Client: What is the target, and where does the binder sit on it?

Consultant: It is a STAS domain-containing protein from Streptomyces. The site is mostly helical, with a hydrophobic patch, an adjoining loop, and several polar and charged residues.

Client: The target sequence is: MDRQTVGSVNRGRLRVGVRTEGRSEIVTVAGELDHHTAELLRAPLDDALEQGRARLVIDCSQLEFCDSTGLNVLLGARLKAEAAGGGVHLVSMLPVVARVFEITGADAVFTVHGSMEDALTD

The starting design, a 64-residue minibinder, is: MSERIRARLEFLLSLYLEQIKENGIDPEAAMESLIKILSKKAENEEEKEEVKKEVRKRFEEFLQ

Here is the predicted structure of the unmutated complex.
């Protein structure tokens, strides 16, 4: 079904899921992270931080696009998490997104893991 | 300073300054974080020093 027929741009859809595992708040992201969708990710990250859950693990295995607005959401979460004694871990980035991070230098901003298992045992 | 690290500096600086302006992040902590990150991308010690000086200059200009 072409989602453009429902009055929104399907190209900007992002799906976000949240679960707790141990001390980690695991946030799964699928689709495109941009200025149209950034709030869908910012809100649950901020909510977790307000609840004192400062170890954030972002499962990027289905994240297909990330622009500067998306990077800004992640940077804000990282700075807030670190101020609370935790941090942001990015997991399983696809090559197209990982290239954006490398080109911008953002790969040095976050703790990056190839697998969820590594992120949870770190 | 190489063209590549200058581009990274400009891009990341804009994100960090936005965080200060919009979210009240501590400017000193933001500046030190950005210096650390860009130093990891610098090709040699001379470039690391150039990055540090430029970031400090830009933060001072932003904060007055």
């Amino acid at each position: 079904m072409d989602r453009q027929t429902v009055g929104s741009v399907n190209r900007g859809r992002l799906r976000v899921g949240v679960r707790t595992e141990g001390r980690s708040e695991i946030v799964t992201v699928a689709g495109e992270l941009d200025h149209h969708t950034a709030e869908l990710l910012r809100a649950p990250l901020d909510d977790a931080l307000e609840q004192g859950r400062a170890r954030l693990v972002i499962d990027c295995s289905q994240l297909e696009f990330c622009d500067s607005t998306g990077l800004n959401v992640l940077l804000g979460a990282r700075l807030k998490a670190e101020a609370a004694g935790g941090g942001v871990h990015l997991v399983s980035m696809l090559p197209v997104v990982a290239r954006v991070f490398e080109i911008t230098g953002a790969d040095a901003v976050f703790t990056v893991h190839g697998s969820m298992e590594d992120a949870l045992t770190d | 300073m190489s063209e590549r690290i200058r581009a990274r500096l400009e891009f990341l600086l804009s994100l960090y300054l936005e965080q200060i302006k919009e979210n009240g992040i501590d400017p000193e902590a933001a500046m030190e974080s950005l210096i650390k990150i860009l130093s990891k991308k610098a090709e040699n010690e001379e470039e690391k020093e150039e990055v540090k000086k430029e970031v400090r200059k830009r933060f001072e200009e932003f904060l007055q």

What kind of evidence do we have?

Consultant: All structures and shifts in binding here are computed, with none measured. Each variant is compared with the baseline, the best design up to that point.

Client: Take K41N. In the binder's second helix, Lys41 touches target Gly105 and forms a salt bridge with Asp107. What happens?

Consultant: Predicted affinity falls sharply. Asn41 makes no lasting contact, and binder Arg8 also loses its salt bridge to target Glu102. A short, neutral side chain probably cannot replace lysine's reach and charge.

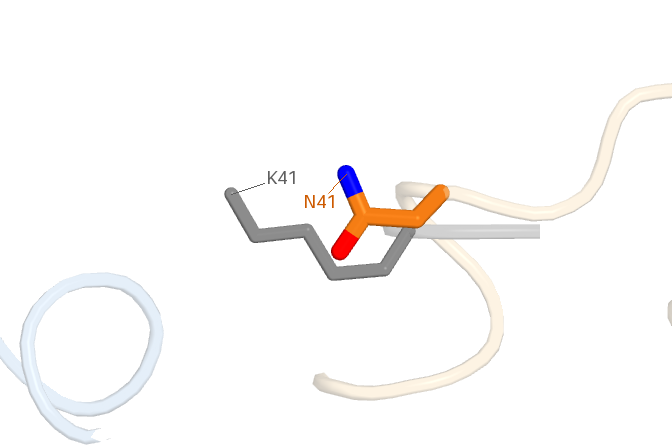
K41N, with the old binder laid onto the new pose, shows the old side chain in gray and the new in orange; target residues, otherwise blue, are too distant to appear. Here and below, any dashes link polar atoms that lie close in one sampled model; only those that persist from model to model count as bonds in the text.

Client: What about L15D with E18D, in the first helix? Leu15 rests against target Leu71 and Asn72, while Glu18 only grazes Asn72.

Consultant: The pair brings a large predicted loss. Asp15 hydrogen-bonds to target Asn72, Asp18 has no stable contact, and the binder shifts. Putting a charge beside a hydrophobic patch may be the cost, though the two mutations cannot be separated here.

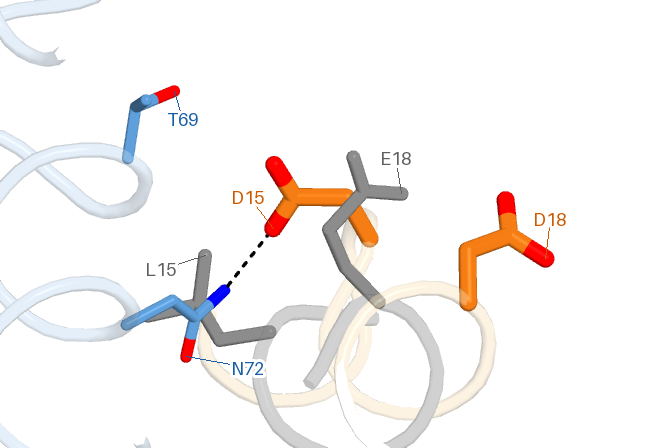
L15D and E18D appear with target Thr69 and Asn72, the old binder laid onto the new pose.

Client: Binder Phe11 lies against target Ser68, Leu71 and Thr104. How does F11V fare?

Consultant: Predicted affinity decreases steeply. Val11 keeps only Thr104, and binder Arg8 loses several interactions. Valine is hydrophobic too, but seems too small to cover the surface the ring spans.

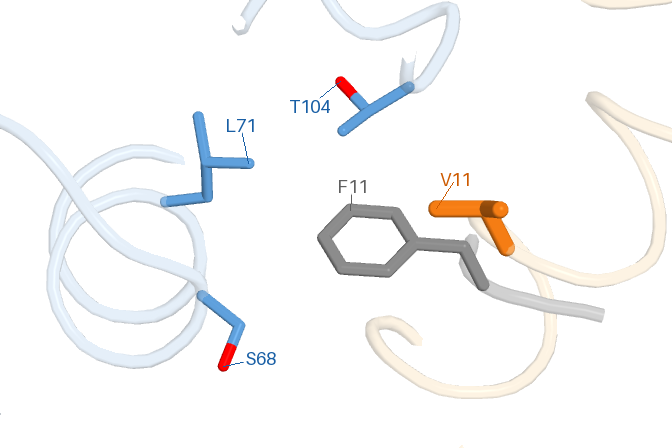
F11V is shown beside target Ser68, Leu71 and Thr104.

Client: And L12Y? Binder Leu12 touches only target Gly105.

Consultant: It is expected to reduce affinity greatly. Tyr12 meets target Leu75 and Thr104, with hydrogen bonds to Thr104 and the Ala106 backbone, while binder Arg8 and Gln19 lose contacts. Perhaps accommodating the hydroxyl disturbs the neighbors more than the new bonds repay.

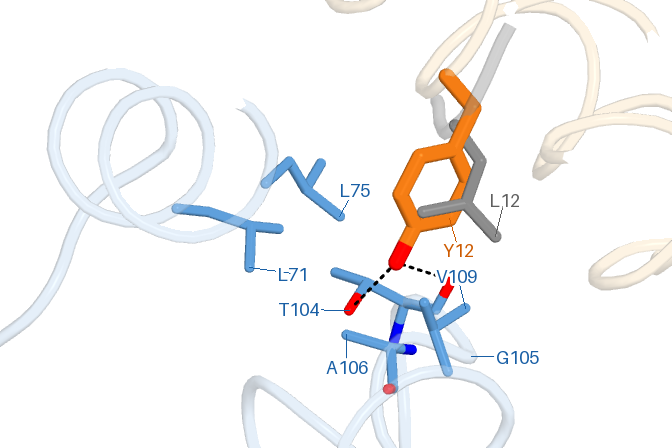
L12Y is shown among target residues including Leu75, Thr104, Gly105 and Ala106.

Client: What does L12I do with that same leucine next to target Gly105?

Consultant: Predicted affinity falls, though less severely, so the starting design remains the baseline. Ile12 touches target Gly105, Ala106 and Val109, but binder Arg8 loses its salt bridge and Lys41 leaves Gly105. Branching near the backbone may suit this helical position poorly.

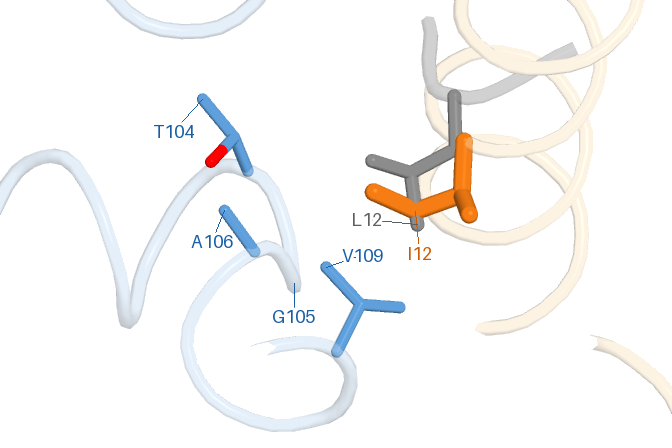
L12I appears with target Thr104, Gly105, Ala106 and Val109.

Client: Consider L12W with Q19N. Besides Leu12's contact with target Gly105, this affects binder Gln19, which hydrogen-bonds to the side chain and backbone of target Asn72 and lies along Leu75, Gly76 and Leu79.

Consultant: Predicted affinity increases, and both mutations enter the baseline. Trp12 reaches target Leu71, Leu75, Ala106 and Val109 and hydrogen-bonds to the Thr104 backbone. Asn19 keeps just a hydrogen bond to Asn72. The broad indole plausibly fills the hydrophobic patch, although this variant alone cannot assign credit. Binder Arg8 loses its salt bridge here too, so that bridge appears dispensable.

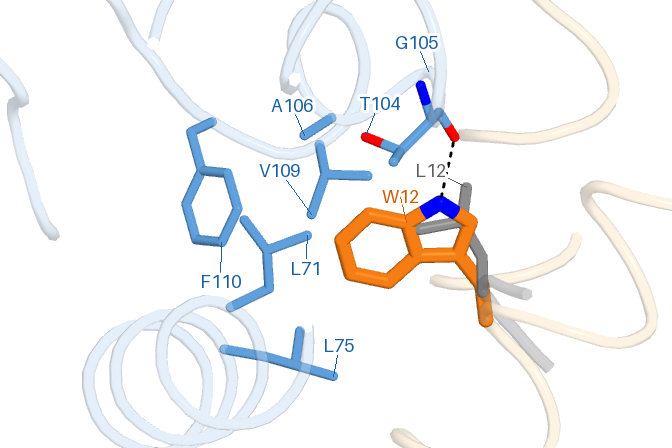
L12W is shown with target residues including Leu71, Leu75, Thr104, Ala106 and Val109.

Client: From there, what about R8L with N19Q? Arg8 hydrogen-bonds to the backbone of target Glu102 and touches Thr104 and Gly105; Asn19 bonds to target Asn72.

Consultant: There is a large predicted loss. Gln19 regains its original contacts, while Leu8 touches only target Thr104. Losing arginine's reach to the backbone is the likelier cause, but both positions change at once.

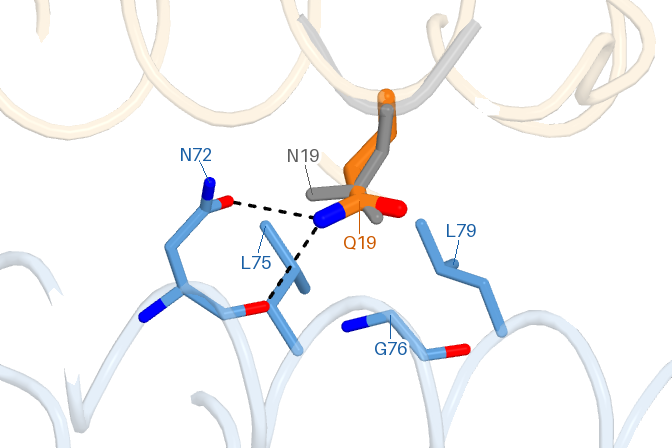
N19Q appears beside target Asn72, Leu75, Gly76 and Leu79.

Client: And R8G with I25P? Arg8 has those same contacts, and Ile25, in a binder loop, leans on target Leu79 and Lys80.

Consultant: Predicted affinity falls far below the baseline. Gly8 has no lasting contact, and Pro25 retains only Leu79. Glycine may also loosen the helix, and proline may constrain the loop, so either could contribute.

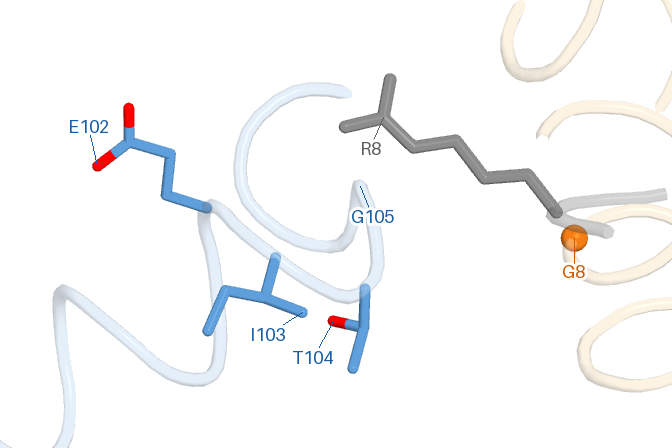
R8G is shown with target Glu102, Ile103, Thr104 and Gly105.

Client: How about R8K alone, replacing the arginine that meets target Glu102, Thr104 and Gly105?

Consultant: Predicted affinity is about level, and the baseline keeps Arg8. Lys8 still touches Thr104 and Gly105 and hydrogen-bonds to the backbone of target Ile103 instead. This suggests that either long, positive hydrogen-bond donor can serve.

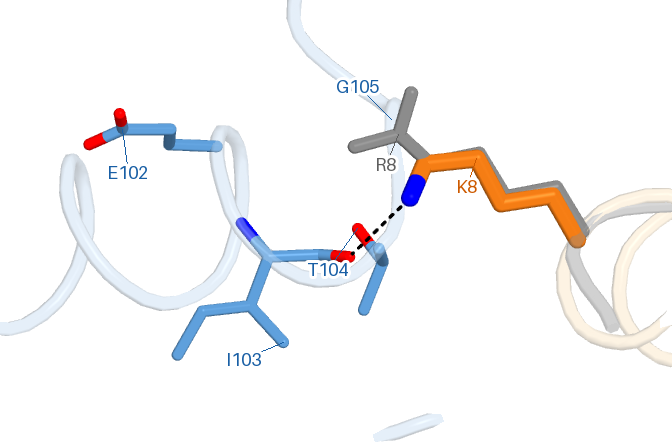
R8K appears alongside target Glu102, Ile103, Thr104 and Gly105.

Client: Binder Asn19 has its hydrogen bond to target Asn72. What follows from N19L?

Consultant: A steep decrease in predicted affinity. Leu19 sits against target Asn72, Leu75 and Gly76, but its side chain cannot hydrogen-bond, and binder Arg8, Trp12 and Leu15 all lose some contact. Asn72 probably needs a polar partner here.

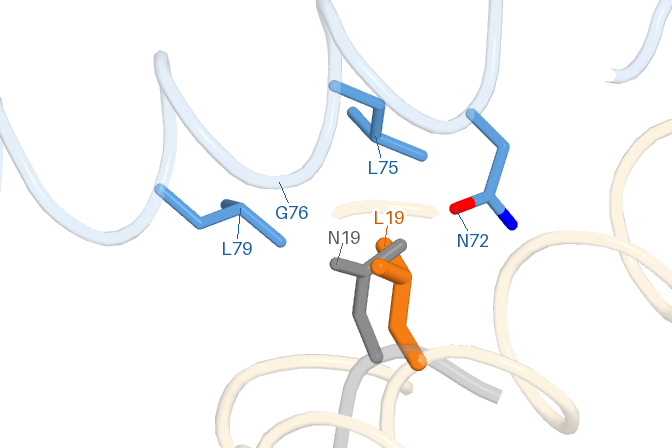
N19L is shown with target Asn72, Leu75, Gly76 and Leu79.

Client: What of L15Y with N19H? In the baseline, Leu15 touches target Asn72 and Asn19 hydrogen-bonds to it.

Consultant: Together they are expected to reduce affinity greatly. The model cannot place this variant reliably, so its contacts are unknown. Two rings might crowd the area around Asn72, but that is conjecture.

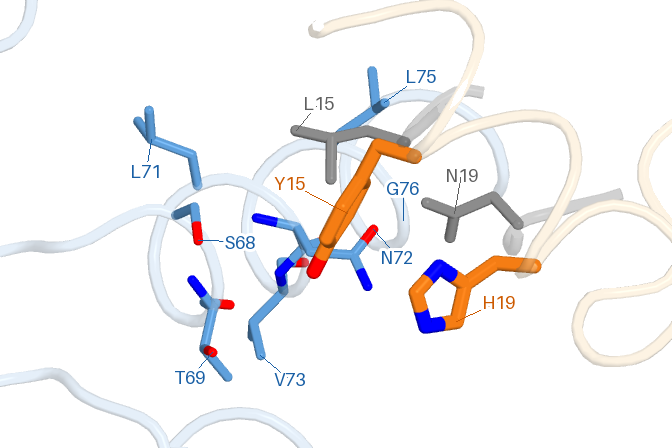
L15Y and N19H are laid onto the earlier design's pose, near target residues including Leu71, Asn72 and Leu75.

Client: And L15A by itself, at that leucine beside target Asn72?

Consultant: The predicted loss is large. Ala15 only brushes target Asn72 and Leu75, binder Arg8 loses its backbone hydrogen bond, and binder Phe11 leaves target Ser68. Leucine's bulk may help seat the whole helix.

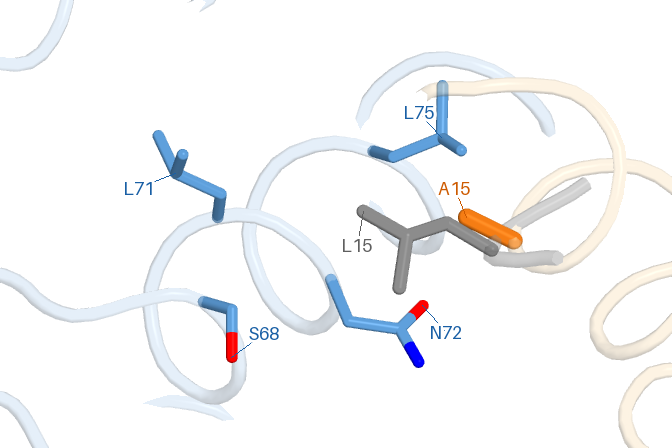
L15A appears with target Ser68, Leu71, Asn72 and Leu75.

Client: Asn23, in the binder's loop, rests against target Lys80. What does N23E do?

Consultant: Predicted affinity rises, and Glu23 joins the baseline. It forms salt bridges with target Arg42 and Lys80, while binder Lys40 gains a hydrogen bond to the backbone of target Ala108. The positive partners apparently outweigh repulsion from the target's nearby Asp46.

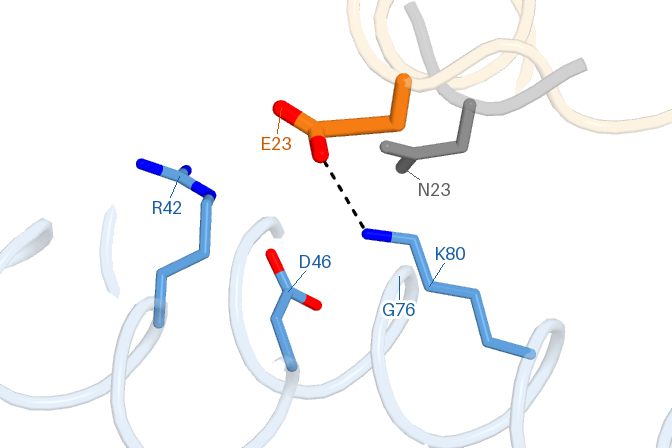
N23E is shown with target Arg42, Asp46, Gly76 and Lys80.

Client: What about Q64N? Gln64 ends the binder chain and has no stable target contact.

Consultant: Predicted affinity is essentially unchanged, so Gln64 stays. Asn64 makes no lasting contact either, which probably explains it. Binder Glu23 loses its bridge to target Arg42 without evident cost.

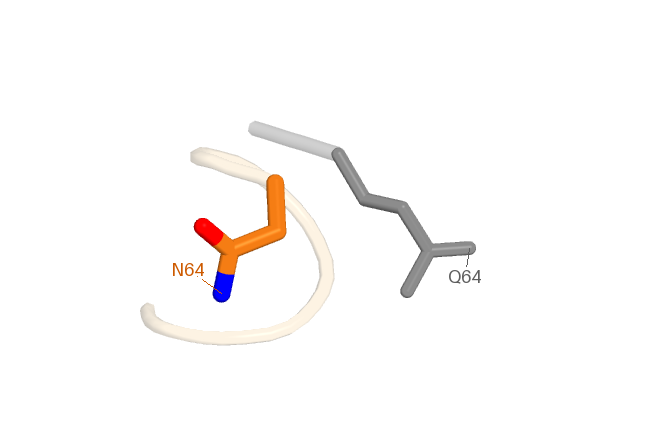
Q64N is shown with no target residue near enough to draw.

Client: Ile37, in the binder's second helix, contacts target Ala108 and Val109. How does I37S compare?

Consultant: Predicted affinity holds roughly steady, and the baseline retains Ile37. Ser37 still touches Val109 and hydrogen-bonds to the Ala108 backbone. Binder Trp12 reaches target Phe110, and binder Lys40 and Lys41 settle against Ala108, perhaps compensating for the lost bulk.

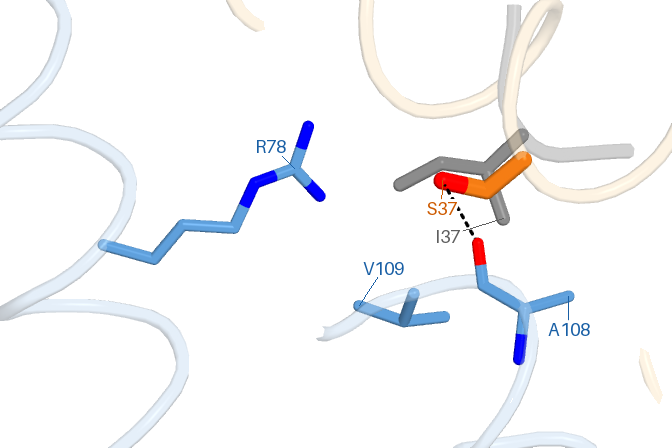
I37S appears beside target Arg78, Ala108 and Val109.

Client: Suppose N19Q accompanies I37S, changing both the hydrogen-bond partner of target Asn72 and the isoleucine against target Ala108 and Val109.

Consultant: There is no clear predicted gain or loss, and neither is kept. Ser37 behaves as before, Gln19 recovers its starting contacts, and binder Glu23 parts from target Arg42 and Asp46. Since I37S alone is neutral, either amide seems acceptable at position 19. That points to L12W for the earlier predicted gain and R8L for the earlier loss, albeit in different backgrounds.

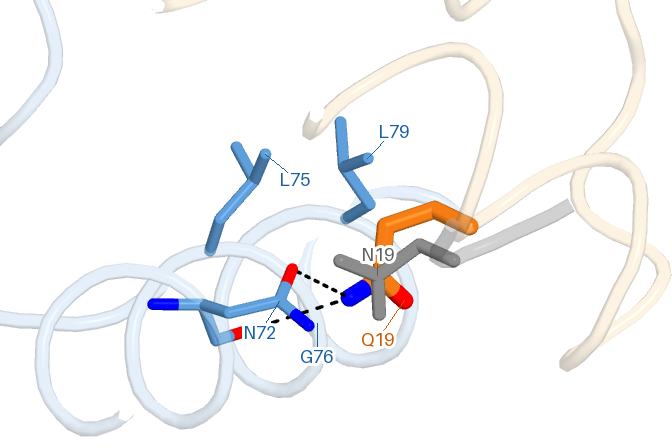
N19Q is shown against target Asn72, Leu75, Gly76 and Leu79.

Client: And I20V? Ile20 is in the binder's first helix, without any lasting target contact.

Consultant: It is expected to enhance affinity, and it enters the baseline. Val20 has no lasting target contact either, so the contacts do not explain the result.

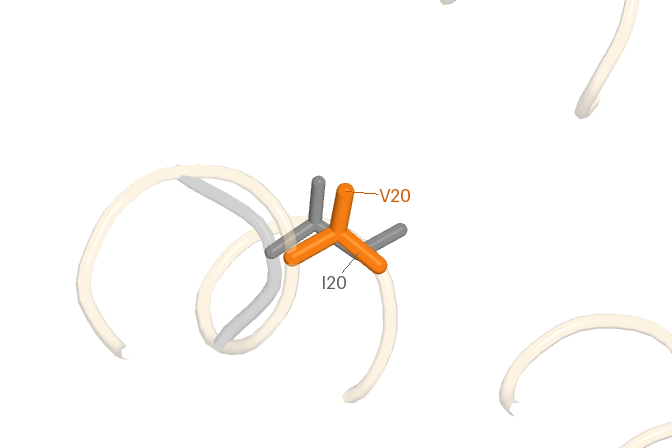
I20V is shown with no target residue within drawing range.

Client: Which design comes out best overall?

Consultant: The one carrying L12W, Q19N, I20V and N23E. It has a confidently modelled interface and a large predicted gain in affinity over the start.

Its sequence is: MSERIRARLEFWLSLYLENVKEEGIDPEAAMESLIKILSKKAENEEEKEEVKKEVRKRFEEFLQ

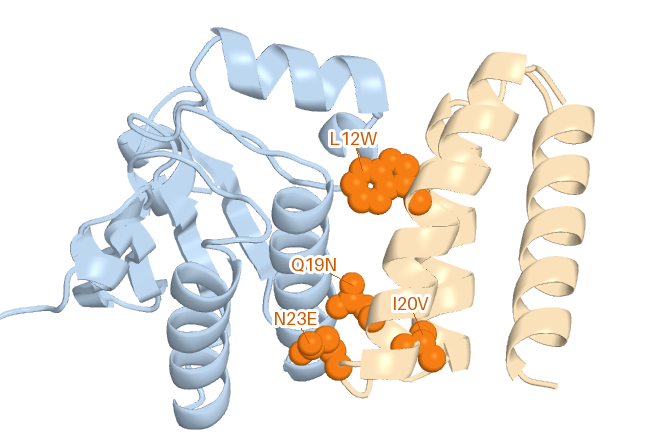
The whole final complex has the target in pale blue and the binder in pale orange, with side chains that differ from the start as orange spheres.

Client: So what does this target want from a binder?

Consultant: The predictions favor a hydrophobic center on the binder's first helix: Phe11 over target Leu71 and Thr104, Trp12 spanning Leu71, Leu75, Ala106 and Val109, and a leucine at position 15.

Around that, they favor matched polar groups on the binder. These are arginine or lysine at 8 to reach the target backbone, asparagine or glutamine at 19 for target Asn72, glutamate at 23 for target Lys80 and Arg42, and lysine at 41 for target Asp107. Binder Tyr16 and Ser33 also hydrogen-bond to target Arg78, though no variant tests them. Position 37 accepts isoleucine or serine, and valine is preferred to isoleucine at 20 for reasons unknown.

The predictions disfavor shrinking binder Phe11 or Leu15, putting tyrosine or isoleucine at 12, and replacing the amide at 19 with leucine. They also argue against giving up the long, positive side chain at 41, and probably the one at 8.